The target is shikimate dehydrogenase from Pontibacter.

Target sequence: MRRFGLIGKKLGHSFSKKYFTEKFAREGIADAAYELYELPQVEALPALLRQEPELVGLNVTVPYKEQVMPLLDELDAAAAKIGAVNTIKISGGKAKGYNTDFLGFKGSLEDFYPEQERGQALVLGTGGAAKAVWAALDALGVPYVRVSRQEAEGQLSYRQLTPALLQKYNLVVNTTPLGMYPQVQEAPELPYSSITPEHYIYDLVYNPEQTLLMQRSAANGAKTLNGLPMLYRQADAAWSIWNSEY

Starting minibinder: MSLKEKVKKEYEEASEKFEEFKKKDKKAMKNEDKLSEEEKKKLKERYKEIREDYEVVRDRFKLLEAVGGNYTKKYLKALLEMIKEVLEKIK

In silico complex, binder last:
């Protein structure tokens, strides 16, 4: 029996558990199970690996995508460069970290954001998911600015997002949990009346499928996408990694 | 000296050198109206590159301290090399 799972601090309903459980049933994979492992602190990971010798793959969600890295035996080159891990392969007693969020986001953005219309991006949030987004934008040659609650060198605060500034950036990517179920009434602070049909709004939140950010932006004619396409792409990439021979 | 102690020592030097580098860059930018457009672009690009590399190093070092004694030797070795690269770029 091969065990897979998700680690995080607080885990509710999980896309990954549902996705892989349904995949195993649909594809007749009887020798696999996917579980949720709430860790009160990331330092519990080595003990989990010792206690669960059948564990061969993990996904990592907030807040541990960065914090897990010192505990791993190896990092894939892309994950090391990005500075965040969402996927761990466990083989021969060794844990190796990968980043499939980068692959998932890049692929879905290429479908959503046509090359001939690419300009500059605002990336809301500065955590592990944001690092995968920054790496994808760099790979696509899309300049971007980081936005967070606090003004700092190399990033903007939400108070600095004026209508004029928003017109310089035709892509807005939300990597924060604002608007995620159950707080569906929350949204990032933006001058929504300044959003136009020329804007592309990509919300990494996928539940609800239409976030308040997306609703307000679409009301002004913007093109919107939620995090589901990225989620499917990153899960497929993780499955390929876990099943690779080595 | 342990590998962790060596990493800490090199990180502390990188932190000090980066602060010195920031001061030099800030002083140069106060006189940017005396620079050509090419000179301004080169100065800004170099600063951005070094700042971003230093930020990765800083974040990795903070993570090292956050996990107590639960880090791997390979993580330390990789971090040490990144620190040395930042120090070399600052020169």
């Amino acid at each position: 029996m091969r065990r897979f799972g998700l680690i995080g601090k607080k885990l509710g309903h999980s896309f990954s558990k549902k996705y892989f459980t349904e995949k195993f049933a649909r594809e007749g994979i009887a020798d696999a199970a996917y579980e949720l492992y709430e860790l009160p602190q990331v330092e519990a990971l080595p003990a989990l690996l010792r206690q669960e010798p059948e564990l061969v793959g993990l996904n990592v969600t907030v807040p541990y995508k960065e914090q897990v890295m010192p505990l791993l035996d190896e990092l894939d080159a892309a994950a090391a460069k990005i500075g965040a891990v969402n996927t761990i392969k466990i083989s021969g007693g060794k844990a190796k970290g990968y980043n499939t969020d980068f692959l998932g986001f890049k692929g879905s953005l290429e479908d959503f954001y046509p090359e001939q219309e690419r300009g500059q991006a605002l990336v809301l949030g500065t955590g592990g998911a944001a690092k995968a987004v920054w790496a994808a934008l760099d790979a696509l040659g899309v300049p971007y600015v980081r936005v967070s609650r606090q003004e700092a060198e190399g990033q903007l605060s939400y108070r600095q997002l004026t209508p004029a500034l928003l017109q310089k950036y035709n892509l807005v990517v939300n990597t924060t949990p604002l608007g995620m179920y159950p707080q569906v009434q929350e949204a990032p602070e933006l001058p929504y009346s300044s959003i136009t049909p020329e804007h592309y709004i990509y919300d990494l939140v996928y539940n609800p499928e239409q976030t308040l950010l997306m609703q307000r932006s679409a009301a002004n004619g913007a093109k919107t996408l939620n995090g589901l396409p990225m989620l499917y792409r990153q899960a497929d990439a993780a499955w390929s990694i876990w099943n690779s021979e080595y | 000296m342990s590998l962790k102690e060596k990493v800490k020592k090199e990180y502390e030097e990188a932190s000090e050198k980066f602060e010195e580098f920031k001061k030099k860059d800030k002083k140069a930018m106060k006189n940017e109206d005396k620079l050509s457009e090419e000179e301004k672009k080169k100065l800004k690009e170099r600063y951005k590159e070094i700042r971003e590399d230093y930020e990765v190093v800083r974040d990795r070092f903070k993570l090292l301290e956050a996990v107590g004694g639960n880090y791997t030797k390979k993580y330390l070795k990789a971090l040490l090399e990144m620190i040395k690269e930042v120090l070399e770029k600052i020169k």

Every structure and every shift in binding described here is computed, not measured.

Carrying L63M, the binder is predicted to bind far worse than the starting sequence. L63, on the binder's second helix, rests against target E66 and Q67, and with methionine there the complex cannot be modelled reliably. The site may prefer a compact, branched side chain to a longer, flexible one.

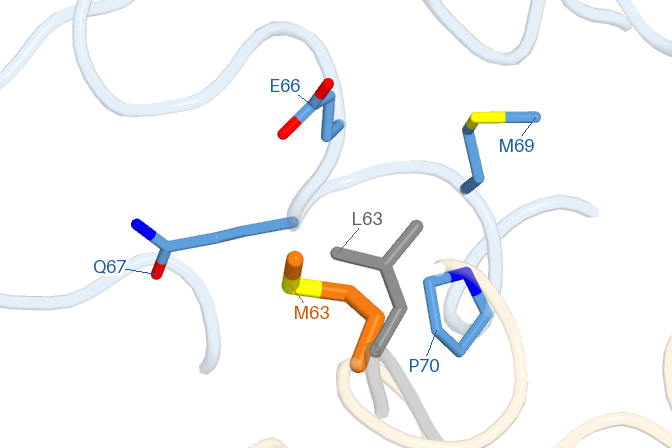
L63M beside target E66, Q67, M69 and P70, with the old side chain gray, the new one orange and target residues blue. The close-ups each come from a single predicted structure, whose polar contacts are dashed; some don't hold up in repeat predictions, and the text doesn't count them.

For Y47K+T72W, predicted affinity is greatly diminished versus the parent sequence, meaning the best design so far. Binder Y47, on helix 2, hydrogen-bonds to target E153, while T72, in the following loop, hydrogen-bonds to the backbone of target P70 and L72. The mutant has no dependable placement, and either change could be responsible.

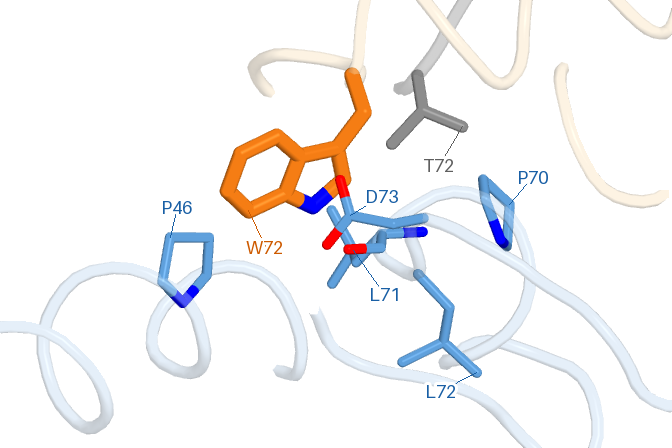
T72W with target P70, L71, L72 and D73.

The prediction for L63F+Y75V is that binding is sharply down. This pair enlarges the leucine facing target E66 and Q67 and shortens the helix 3 tyrosine that covers target M69 and P70. No clear binding mode emerges, so crowding at one site and lost coverage at the other are only possibilities.

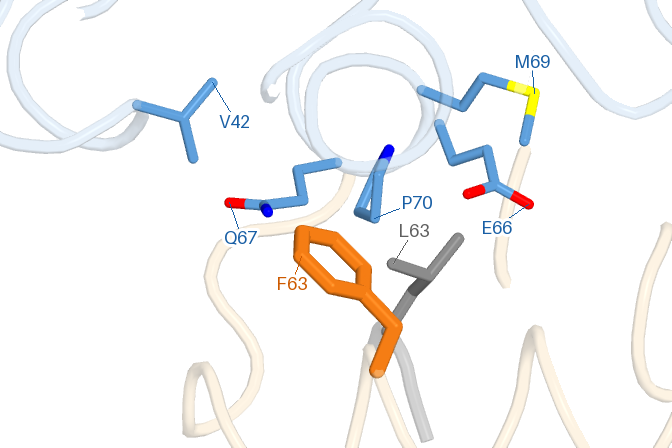
L63F overlaid on the parent's pose, near target E66, Q67, M69 and P70.

With R60W built in, the target is expected to find the binder a looser partner. From helix 2, R60 lies along target M69 and A80 and hydrogen-bonds to the A80 backbone. Tryptophan leaves the docking uncertain, perhaps because a rigid ring cannot deliver a donor to that carbonyl as arginine can.

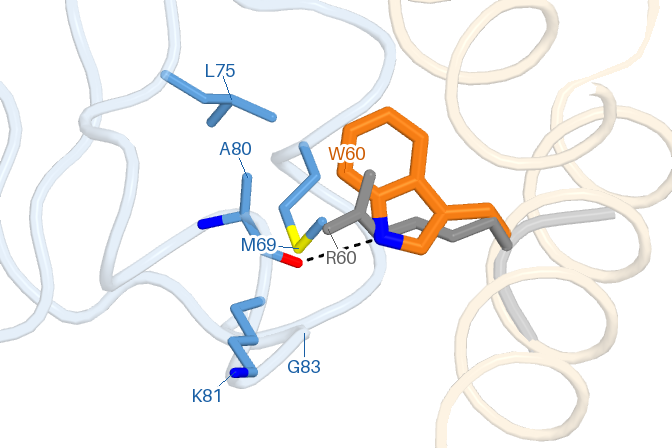
R60W among target M69, L75, A80 and K81.

Carrying L64F+V67A, the binder is computed to bind far worse than the parent sequence. Both positions are on helix 2, where L64 makes no lasting target contact and V67 sits against target P70 and L71. Trimming that hydrophobic contact could hurt, as could the bulk at 64, but the mutant yields no trustworthy complex to inspect.

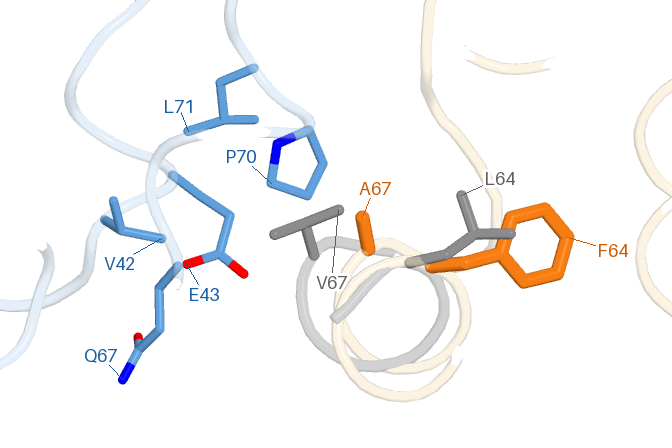
L64F+V67A overlaid on the parent's pose, with target E43, Q67, P70 and L71.

Modelled affinity for R60P+A66S is far below that of the parent sequence, and the binder finds no settled position. Proline removes the arginine that bonds to target A80 and probably distorts helix 2. Binder A66, further along that helix, only grazes target E43, though its share of the loss cannot be separated out.

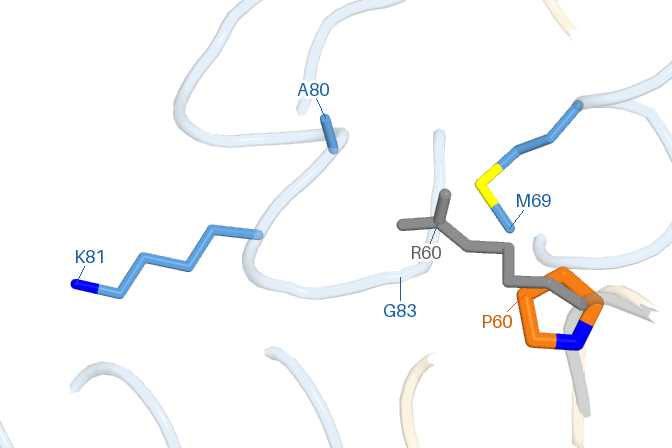
R60P superposed on the parent's pose, near target M69, A80, K81 and G83.

For A66K+Y75V, the computed call is that binding is steeply down. A lysine at binder position 66 could in principle pair with target E43, but there is no reliable structure to show it. Both mutants containing Y75V fare badly, suggesting that the ring over target M69 and P70 matters, although neither isolates it.

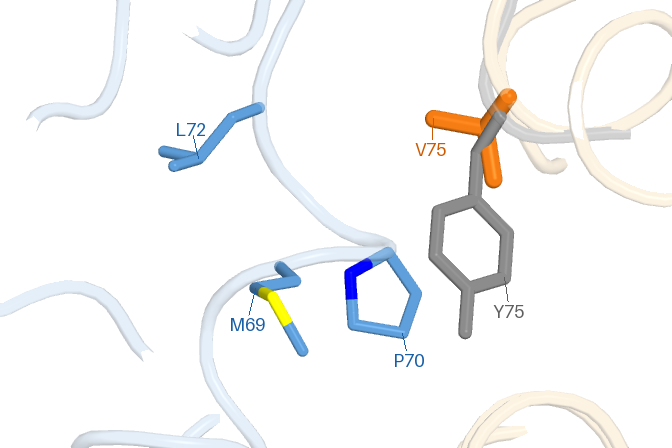
Y75V superposed on the parent's pose, beside target M69, P70 and L72.

Given T72S, the binder should make a looser partner, according to the prediction. Serine retains the hydroxyl and the backbone groups available for bonding to target P70 and L72, yet the placement becomes uncertain. Threonine's methyl group presumably contributes, by touching target L72 or by steadying the binder loop.

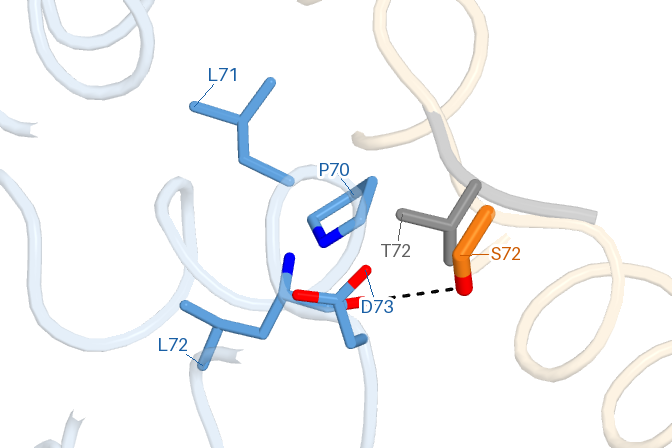
T72S next to target P70, L71, L72 and D73.

With R51E+N70D, the binder is predicted to bind far worse than the parent sequence. R51, on helix 2, brushes target E153 and G154, and loop residue N70 leans on target E43. Each change puts an acid near a target glutamate, so repulsion is plausible, though the mutant cannot be docked with confidence.

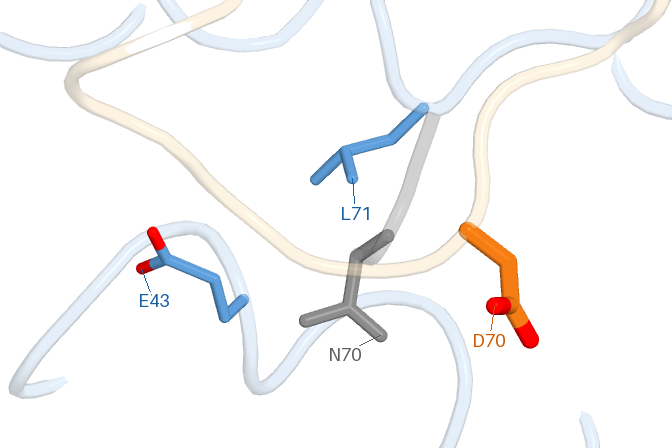
N70D laid onto the parent's pose, with target E43 and L71.

Predicted affinity for R60Y is greatly diminished, again without a well-defined complex. Like tryptophan, tyrosine does not substitute for the arginine at target M69 and A80. This spot appears to suit a slender, flexible hydrogen-bond donor better than an aromatic ring.

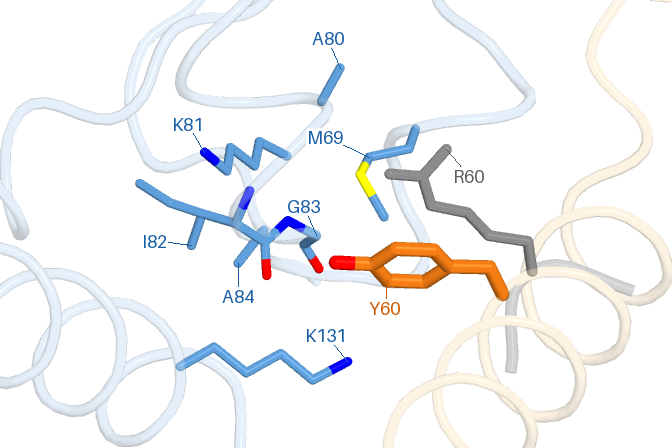
R60Y laid onto the parent's pose, among target M69, A80, K81, G83 and K131.

The call for L64V is that predicted binding is up, and this mutant becomes the parent sequence. Where leucine had no lasting contact, valine just reaches target P70. Meanwhile, salt bridges from binder E55 to target R146 and from binder D59 to target K131 disappear, as does the close fit of binder Y71 against target P70. The contacts do not explain the gain; a smaller residue may let helix 2 settle differently.

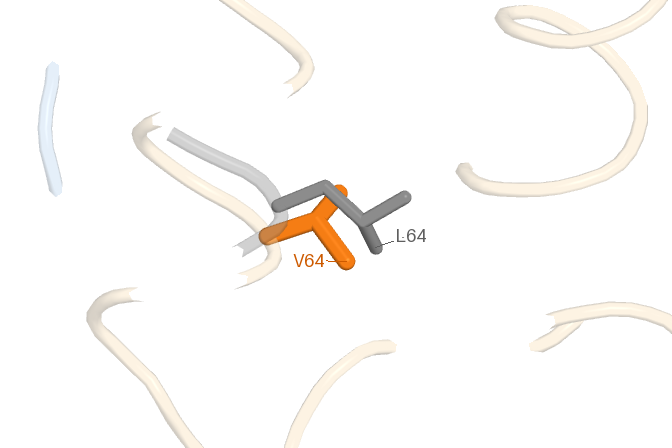
L64V, with no target residue near enough to be drawn.

If V67K is introduced, the target is expected to find the binder a far looser partner. Valine's contacts with target P70 and L71 vanish, and lysine makes no stable replacement. Binder K48 now meets target D138 and Y144, while binder R51 approaches the like charge of target R146. The binder seems to shift rather than bury a charge against the hydrophobic patch.

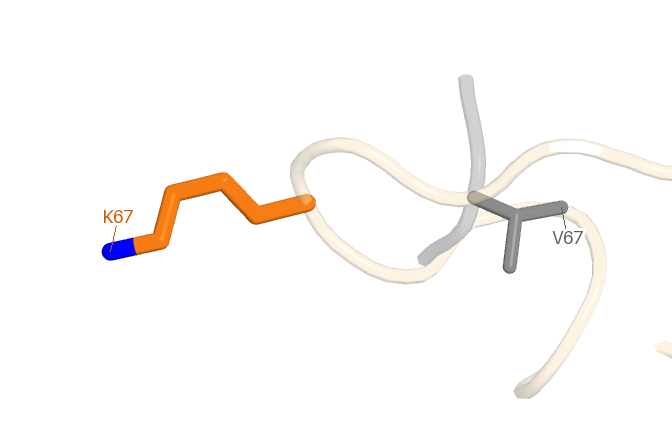
V67K, with the parent binder laid onto the new pose and no target residue near enough to be drawn.

Carrying N70L, the binder is predicted to bind better than the parent sequence, and the change is kept. Leucine lies against target E43 as asparagine did, and may better suit the aliphatic stem of that glutamate. Elsewhere, binder K74 gains contact with target E74, while binder V67 slips off target P70.

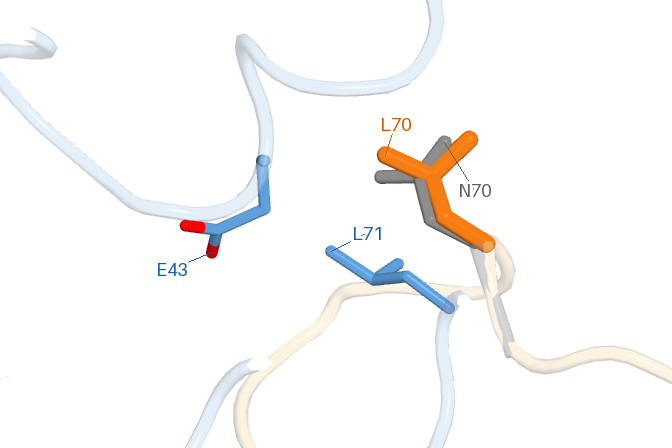
N70L beside target E43 and L71.

For Y71A+T72K, computed affinity improves over the parent sequence, and both loop changes go forward. Binder residue 71 only skims target P70, as either tyrosine or alanine. K72 keeps the main-chain hydrogen bond to target P70 and the contacts with target L71 and L72, giving up the bond to the L72 backbone while gaining a salt bridge to target D73.

Nearby, binder V67 gains contact with target E43 and P70, binder L70 reaches target L71, and binder K74 loses its pairing with target E74. The new salt bridge is an attractive explanation, but removing the tyrosine may also help.

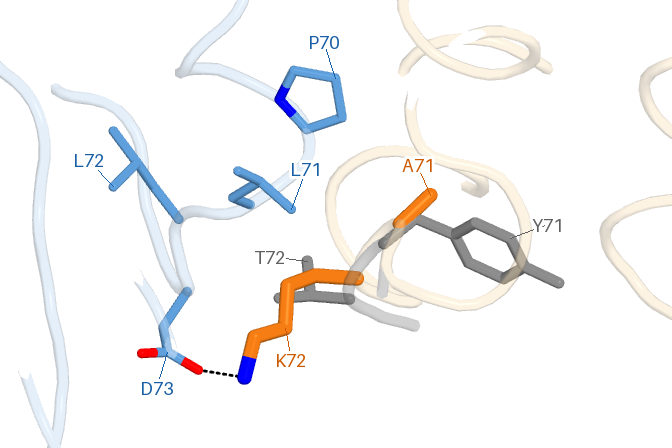
Y71A+T72K with target P70, L71, L72 and D73.

The prediction for R60A+K74R is that binding is sharply down. R74, on helix 3, forms a salt bridge with target E74, which the lysine hardly reached. However, A60 loses the hydrogen bond to target A80, and binder V67 leaves target E43. Given the other substitutions at 60, losing that arginine is the likelier cause.

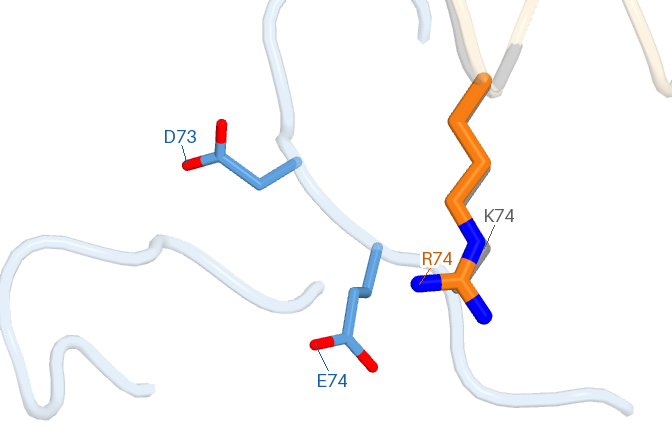
K74R beside target D73 and E74.

With L70K, the target is expected to find the binder an essentially unchanged partner, so the parent sequence keeps its leucine. Lysine stays against target E43 and trades the contact with target L71 for a hydrogen bond to the E43 backbone. The two interactions may be of similar worth.

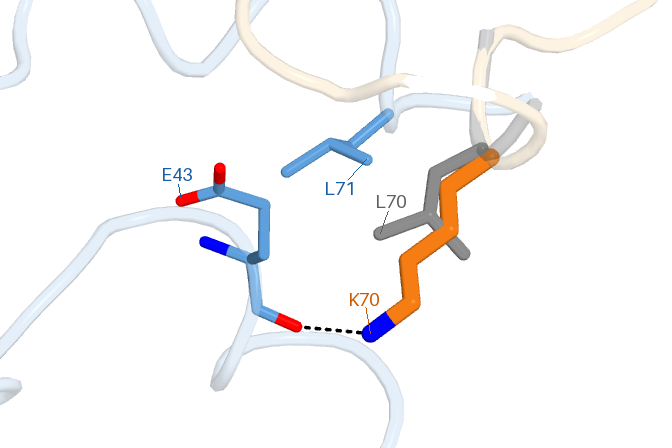
L70K beside target E43 and L71.

The best design overall carries L64V+N70L+Y71A+T72K. It is predicted to bind far better than the start, with a confidently modelled interface.

Final sequence: MSLKEKVKKEYEEASEKFEEFKKKDKKAMKNEDKLSEEEKKKLKERYKEIREDYEVVRDRFKLVEAVGGLAKKKYLKALLEMIKEVLEKIK

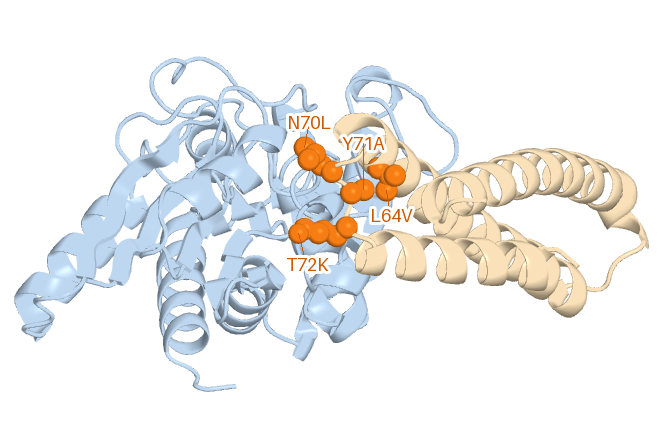
The final complex, with the target pale blue, the binder pale orange and the side chains of L64V+N70L+Y71A+T72K as orange spheres.

The predictions favor a binder that covers the target's M69, P70 and L71 patch with well-fitted hydrophobic side chains and places polar contacts around it. On the binder, that means leucine at 63, valine at 67 and probably tyrosine at 75, with arginine at 60 reaching the target's A80 backbone. Binder Y47 and R51 meet target E153, though neither is tested alone.

They also favor valine over leucine at binder position 64, and leucine or lysine at 70, both offering an aliphatic stretch to target E43. Lysine at 72, together with alanine at 71, holds the target's P70 backbone and pairs with its D73. The changes to avoid are replacing R60, putting methionine at 63, lysine at 67 or serine at 72 and, more tentatively, placing acids opposite target E43 and E153. Salt bridges alone are a poor guide here, since predicted binding can rise as they are lost and fall as one is gained.